Stepwise changes to a minibinder against antitoxin PezA

The target was the antitoxin PezA from Coriobacteriia, or possibly one domain of it. Its site was a stretch of strands and loops beside a short helix, where a three-helix minibinder of 94 residues was modelled. Nothing was measured at the bench, and all structures and outcomes came from computation.

Target sequence: MSTGANIKRLREQHGLTQEQLGKMVDVSRSTITQWERGWTTPRMGNVQLLAGALGVSTADIIADELPPSNAIKPTTAKPAYAPLLGRVHAGKAQEPDVLQSAVPVPYEIIKRHPQGYFLQVEGDCMDNVYPEGCYILIDPEQRPSNGSIAVVSIDGADYVMRRLYRGANTLILSPDSHNTEHVDMVFAATTEHTVEFHGTVVWFQASKEME

Starting binder sequence: GKEEILAKIAYLRKEAKEYKEFAKEPDIDEDDREMAIQVAALQMALADEIEEQFKKNNGEVSLRSLMKSMKKIIKQARAKQEEYEKEIEEALNQ

A model of the two together, with the target as the first chain:
Amino acid sequence: MSTGANIKRLREQHGLTQEQLGKMVDVSRSTITQWERGWTTPRMGNVQLLAGALGVSTADIIADELPPSNAIKPTTAKPAYAPLLGRVHAGKAQEPDVLQSAVPVPYEIIKRHPQGYFLQVEGDCMDNVYPEGCYILIDPEQRPSNGSIAVVSIDGADYVMRRLYRGANTLILSPDSHNTEHVDMVFAATTEHTVEFHGTVVWFQASKEME
Amino acid sequence: GKEEILAKIAYLRKEAKEYKEFAKEPDIDEDDREMAIQVAALQMALADEIEEQFKKNNGEVSLRSLMKSMKKIIKQARAKQEEYEKEIEEALNQ
Repeated sequence: MSTGANIKRLREQHGLTQEQLGKMVDVSRSTITQWERGWTTPRMGNVQLLAGALGVSTADIIADELPPSNAIKPTTAKPAYAPLLGRVHAGKAQEPDVLQSAVPVPYEIIKRHPQGYFLQVEGDCMDNVYPEGCYILIDPEQRPSNGSIAVVSIDGADYVMRRLYRGANTLILSPDSHNTEHVDMVFAATTEHTVEFHGTVVWFQASKEME
Repeated sequence: GKEEILAKIAYLRKEAKEYKEFAKEPDIDEDDREMAIQVAALQMALADEIEEQFKKNNGEVSLRSLMKSMKKIIKQARAKQEEYEKEIEEALNQ
């Protein structure tokens, strides 16, 4: 039984609306909804206020597992997720197969990047920033600023991830890696190359729990 | 495989519908409503494109093909966002 399910069950047992509970703990109704659906998790200060408001211990709110309850049908709220579209090799964005999973991500990140999607990193072109094998979140609508990591394609080729630096007459796409075999790409304003932008890397996270 | 792609399509559509239902709740923050509409629209547009490619390419969908289609997907998501905004406005006025 999740923390959100405990909050909802206890709130309903007290005959409280989400708005009423929110007022009791000084948060918005939307915050209560997000907690109950598992889209966000209350911090311990809020857990203490909830416990006081609902007449229970903090353990009753954060319990990881409870006996089955036949009195209350659980809500199937899900954590915040973004789609995982596939894997990208350093300097190559192509994979023959599509990875098909959703990746849990902090709600606050998706709120800022609602168009975001994940790719899994293969290779080391950005390994000073994020490790091989991690998940990177790409916002396809965010224009990269200087120093941002952009997803680009050059002349219709495979997608690459590089730090972007744009001056008046020059575009530089730099790796950020311990591997010195990766080199800058430099384009003049009059270049015959076509550089297409596909979004900005705005977040990264581990792909699995460390042992 | 083909079963994993179909499951992905179903998952994206299920999540989009859940976000769209959240966006219809009258008592939520408008920033949260806006986020939910945008996420629902993107996930549905992705699901539609994955399904289109699945049918067209004998059950095969690749990352390269999806990324080539990303501009199309975003355009379709914006159109769905406008459609969803109208649906939600109507639901809130009932």

At the start, binder helix 1 lay against the target's Pro83, Leu84 and Gln100 to Ala102. Helix 2 covered target residues from Tyr107 to Gln115, along with Pro83 and Leu85. Helix 3 ran from the target's Leu85 and Leu119 to Pro140, with salt bridges to Asp158 and Glu141. Each step altered the binder and was compared with the working design, the best up to that point.

The first step changed leucine 46 to tryptophan, and predicted binding was reduced. The helix 2 leucine had rested on the target's Pro83 and Leu85, whereas the variant could not be placed reliably. The indole ring may have been too bulky for that spot, and the change was dropped.

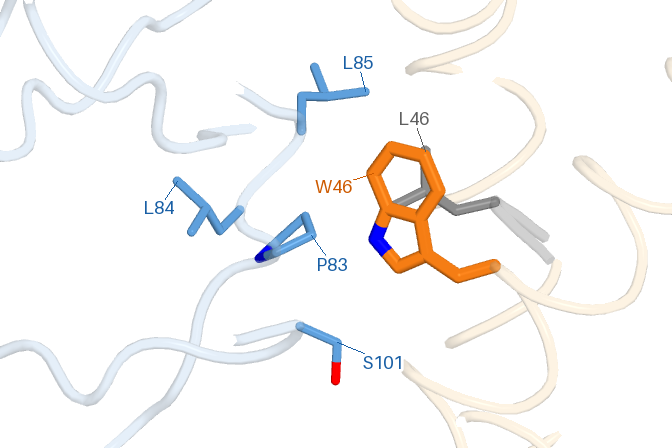
Leucine 46 to tryptophan near target Pro83 and Leu85, with the old side chain gray, the new one orange and target residues blue. The close-ups each come from a single predicted structure, whose polar contacts are dashed; the text goes by what most predictions agree on, which may be fewer bonds.

Changing glutamate 25 to arginine left predicted binding essentially unchanged. This loop residue had made no stable contact, so the charge reversal had little to disrupt, although the variant's placement was uncertain. Glutamate stayed.

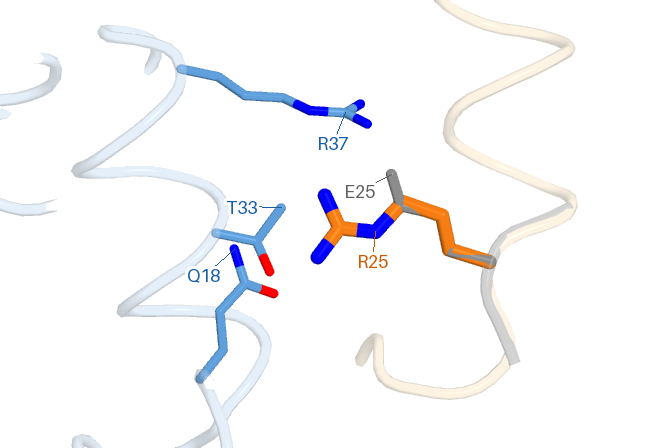
Glutamate 25 to arginine, overlaid on the earlier pose, near target Gln18, Thr33 and Arg37.

Phenylalanine 22 to tyrosine, in helix 1, also made little difference in silico. The phenylalanine had no consistent partner, while the tyrosine hydrogen-bonded to the target's Lys78 in a shifted pose. The new bond brought no evident benefit, and the change was not kept.

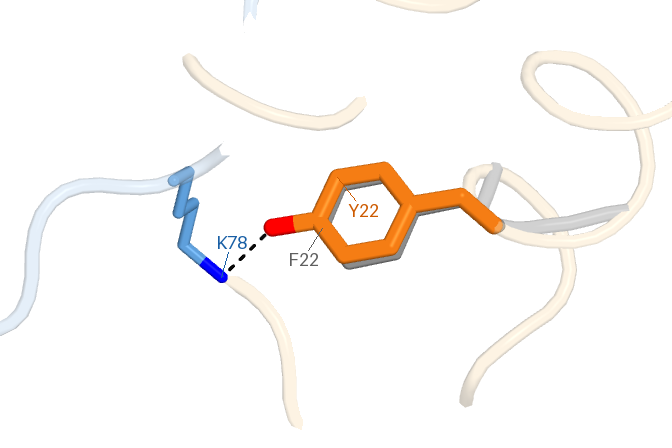
Phenylalanine 22 to tyrosine, with both designs superimposed, near target Lys78.

Lysine 8 to isoleucine, together with valine 61 to asparagine, was predicted to weaken binding. The helix 1 lysine had hydrogen-bonded to the backbone of the target's Leu84 and Ser101 and leaned on Gln100, while the loop valine only grazed target Val98. No dependable pose emerged. An isoleucine side chain cannot form such bonds, but the two changes were not separated, and both were discarded.

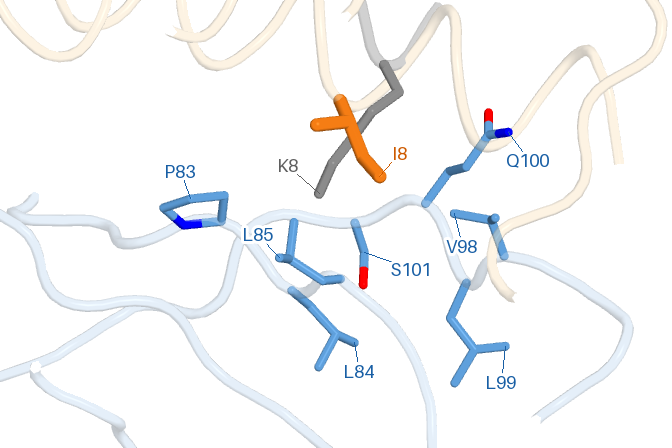
Lysine 8 to isoleucine, overlaid on the earlier pose, near target Leu84, Gln100 and Ser101.

With lysine 14 changed to alanine in helix 1, predicted binding stayed about level. Neither residue held a lasting contact. The pose moved and binder Lys8 lost its bond to target Leu84, apparently at little cost. The working design was retained.

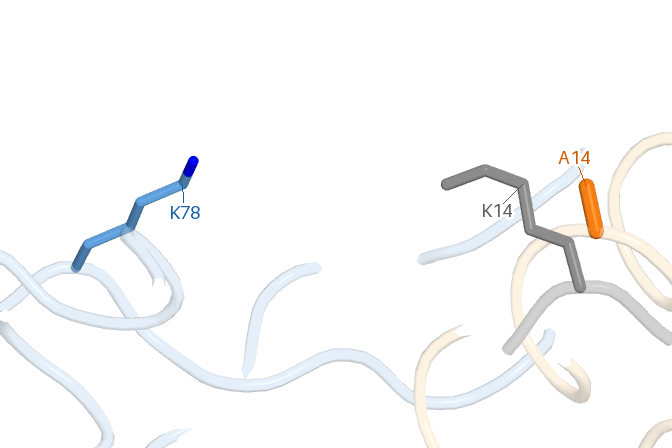
Lysine 14 to alanine near target Lys78.

The next step paired lysine 8 to glutamate with leucine 46 to isoleucine, and expected affinity was little altered. In a shifted pose, the glutamate lost the lysine's backbone bonds and only brushed target Leu84, while the isoleucine kept target Leu85 but not Pro83. The lysine's bonds therefore seemed dispensable here. Neither change was adopted.

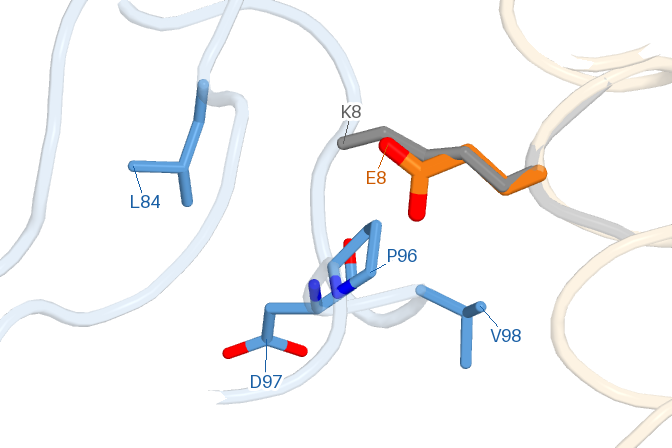
Lysine 8 to glutamate, with both designs superimposed, near target Leu84 and Val98.

Glutamate 34 to lysine, combined with methionine 67 to leucine, greatly improved predicted binding. Position 34 in helix 2 had no regular target contact before or after. In helix 3, the methionine had lain on the target's Leu119 and Tyr159, whereas the leucine met Tyr117, and binder Leu63 gained target Ala93. A less flexible hydrophobic side chain may have seated the helix better, though the charge reversal could also have contributed. Both changes entered the working design.

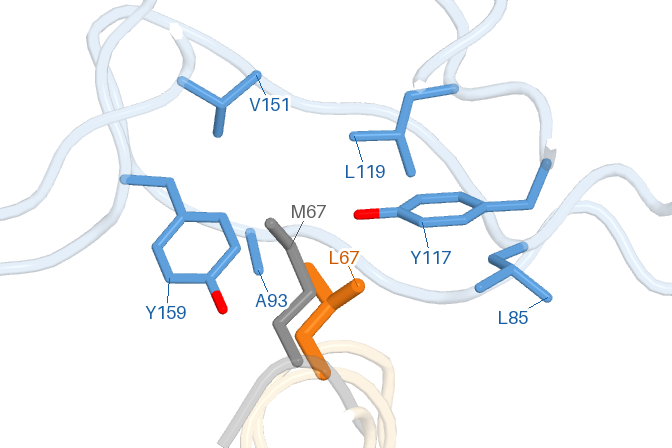
Methionine 67 to leucine near target Tyr117, Leu119 and Tyr159.

Leucine 42 to valine with leucine 63 to methionine underperformed by a wide margin in silico. Leu42 in helix 2 had touched the target's Gln115, and Leu63 in helix 3 had nestled among target Leu85, Gly86, Arg87, Ala93 and Leu119. The variant had no reliable pose. The shorter valine, the more flexible methionine or both may have loosened the fit, so both leucines stayed.

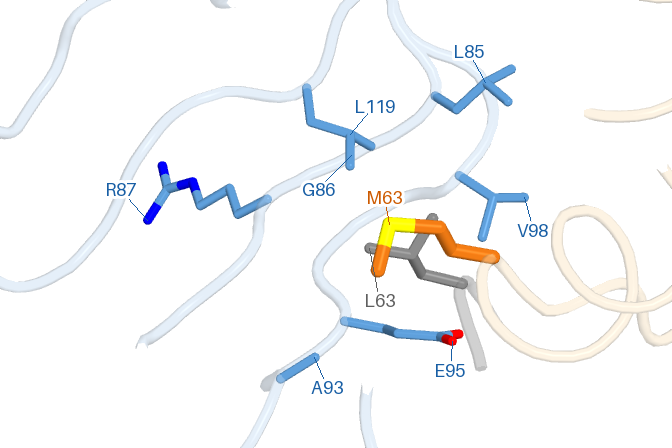
Leucine 63 to methionine near target Leu85, Gly86, Arg87, Ala93 and Leu119.

Lysine 8 to arginine left predicted binding about where it was. The backbone hydrogen bond moved from the target's Leu84 to Leu85, and the arginine lay against target Ser101. One long cationic side chain seemed to serve as well as the other, and lysine remained.

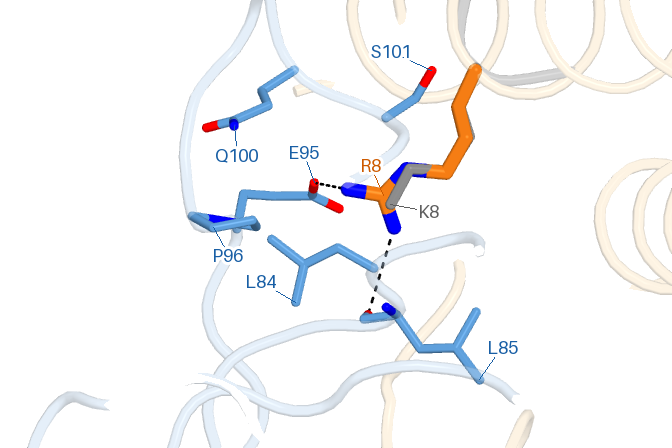
Lysine 8 to arginine, with both designs superimposed, near target Leu84, Leu85 and Ser101.

Isoleucine 74 to leucine, in helix 3, was expected to enhance affinity substantially. The isoleucine had contacted the target's Gln115, Pro140 and Glu141, and the leucine kept only Pro140, so local contacts did not explain the gain. Farther away, binder Glu15 and Glu18 formed salt bridges with target Arg37 and Arg29, respectively, and binder Tyr19 met target Trp39. Removing a branch next to the backbone may have let the binder settle so that helix 1 reached this basic patch. The change was carried forward.

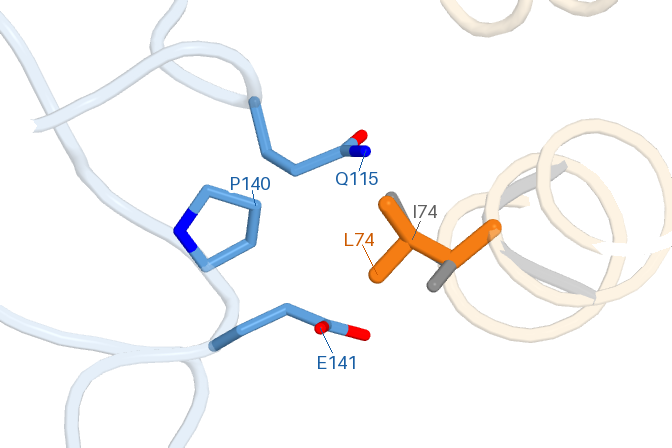
Isoleucine 74 to leucine, with both designs superimposed, near target Gln115, Pro140 and Glu141.

Leucine 42 to phenylalanine outperformed the working design in silico. Both side chains lay on the target's Gln115, but the flat ring probably covered it more fully. Binder Glu4, Leu12 and Leu74 picked up target Leu99, Pro83 and Gln115, respectively, while binder Lys8 left target Ser101. The phenylalanine was kept.

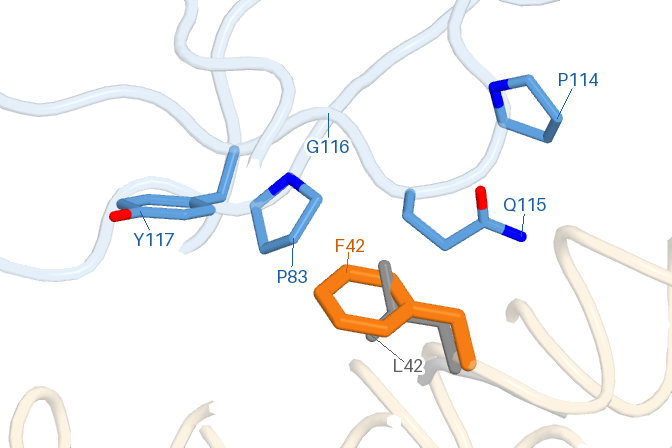
Leucine 42 to phenylalanine near target Pro83, Gln115 and Tyr117.

When phenylalanine 42 was changed to arginine, predicted binding was sharply reduced. The arginine still touched target Gln115, bonded to its backbone and reached Pro83. However, binder Glu4, Leu12 and Glu18 lost their contacts with target Leu99, Pro83 and Ser30. A charged group here apparently unsettled helix 1, outweighing the added bond, and the change was rejected.

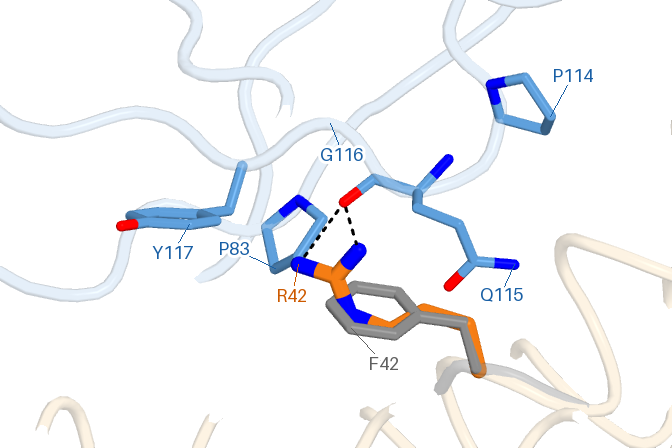
Phenylalanine 42 to arginine, with both designs superimposed, near target Pro83 and Gln115.

Glutamate 21 to serine plus leucine 63 to glutamine was expected to reduce affinity. In helix 1, the serine hydrogen-bonded to target Ser30, on which the glutamate had rested. The glutamine kept target Gly86 and bonded to the Arg87 backbone, but gave up Leu85, Ala93 and Leu119. Binder Leu67 replaced Leu66 against target Leu85. Lost hydrophobic packing was the likelier cause, although it was not tested alone, and neither change was retained.

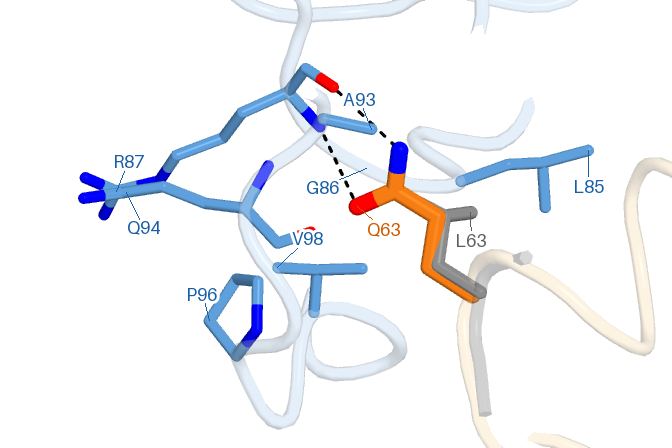
Leucine 63 to glutamine near target Leu85, Gly86, Arg87 and Ala93.

Leucine 74 to methionine had no appreciable effect on predicted binding. Both residues contacted the target's Gln115, Pro140 and Glu141, and binder Phe42 and Leu63 added target Tyr117 and Arg87. Like leucine, methionine lacks isoleucine's branch beside the backbone, which may explain the tolerance. Leucine was left in place.

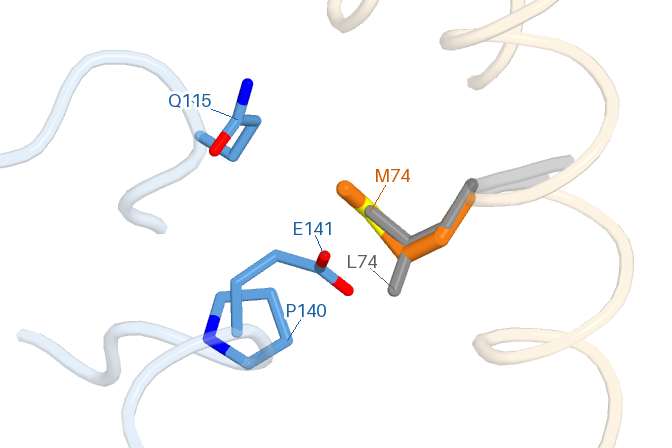
Leucine 74 to methionine near target Gln115, Pro140 and Glu141.

Changing leucine 67 to serine was predicted to weaken binding markedly. The leucine had packed against the target's Tyr117 and Tyr159, with a backbone hydrogen bond to the latter. The serine still touched and bonded to Tyr159 but lost Tyr117. Binder Leu63 gained target Tyr159, and binder Glu4 lost target Leu99. A small polar residue probably left the aromatic patch poorly covered, and the change was set aside.

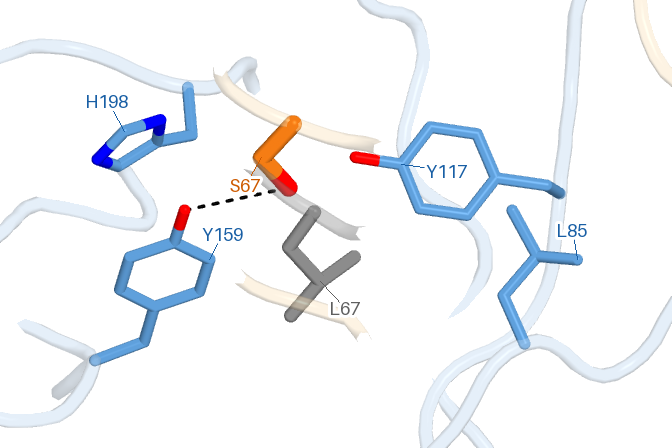
Leucine 67 to serine near target Tyr117 and Tyr159.

For valine 39 to arginine, in helix 2, predicted binding was roughly unchanged. The valine had touched only target Pro114, whereas the arginine also reached Ile110 and bonded to the backbones of Tyr81, Pro114 and Gly116. Binder Asp29 paired with target Lys111 and binder Met35 met Pro114, but binder Tyr11 and Leu46 lost target Ser101 and Leu85. The gains and losses may have cancelled, and valine was kept.

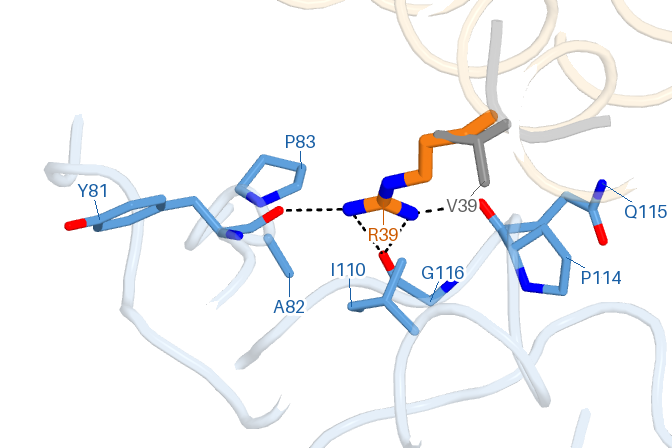
Valine 39 to arginine near target Tyr81, Ile110, Pro114 and Gly116.

Valine 61 to isoleucine performed much like the working design in silico. The loop valine had skimmed target Glu95, and the isoleucine just reached Pro96, consistent with a peripheral position. Binder Lys8 regained target Ser101, while binder Asp32 stopped packing against target Tyr107. The change was not taken up.

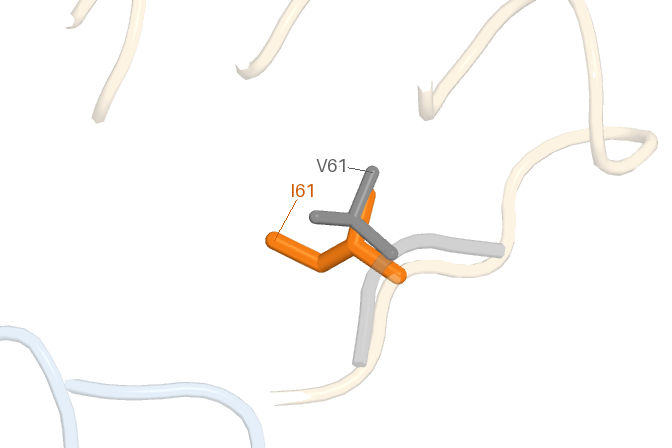
Valine 61 to isoleucine, with no target residue near enough to be drawn.

The best design overall carried glutamate 34 to lysine, leucine 42 to phenylalanine, methionine 67 to leucine and isoleucine 74 to leucine. Its predicted binding was greatly improved over the start, and its interface was modelled with confidence.

Final binder sequence: GKEEILAKIAYLRKEAKEYKEFAKEPDIDEDDRKMAIQVAAFQMALADEIEEQFKKNNGEVSLRSLLKSMKKILKQARAKQEEYEKEIEEALNQ

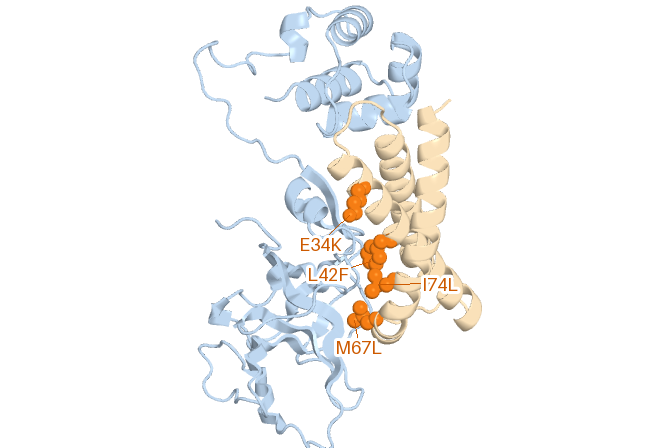
The final complex, with the target pale blue, the binder pale orange and side chains that differ from the start as orange spheres.

Against this target, the predictions favored a hydrophobic centre on binder helices 2 and 3. This meant phenylalanine at 42 over target Gln115, a leucine-sized residue at 46 by Pro83 and Leu85, leucine at 67 against Tyr117 and Tyr159, and leucine or methionine at 74 by Pro140. Leucine also appeared preferable at 63, near target Leu85 and Leu119, though only paired changes tested it. Around this centre, the best model matched binder Glu15, Glu18, Asp27 and Asp32 with target Arg37, Arg29, Arg43 and Lys111, and binder Arg64 and Arg78 with target Asp158 and Glu141. Binder Tyr19 and Phe22 covered target Trp39. These outer contacts were not probed individually in that pose.

The predictions disfavored tryptophan at binder position 46, arginine at 42, serine at 67 and isoleucine at 74. New hydrogen bonds alone brought no predicted gain, and they did not make up for lost hydrophobic packing.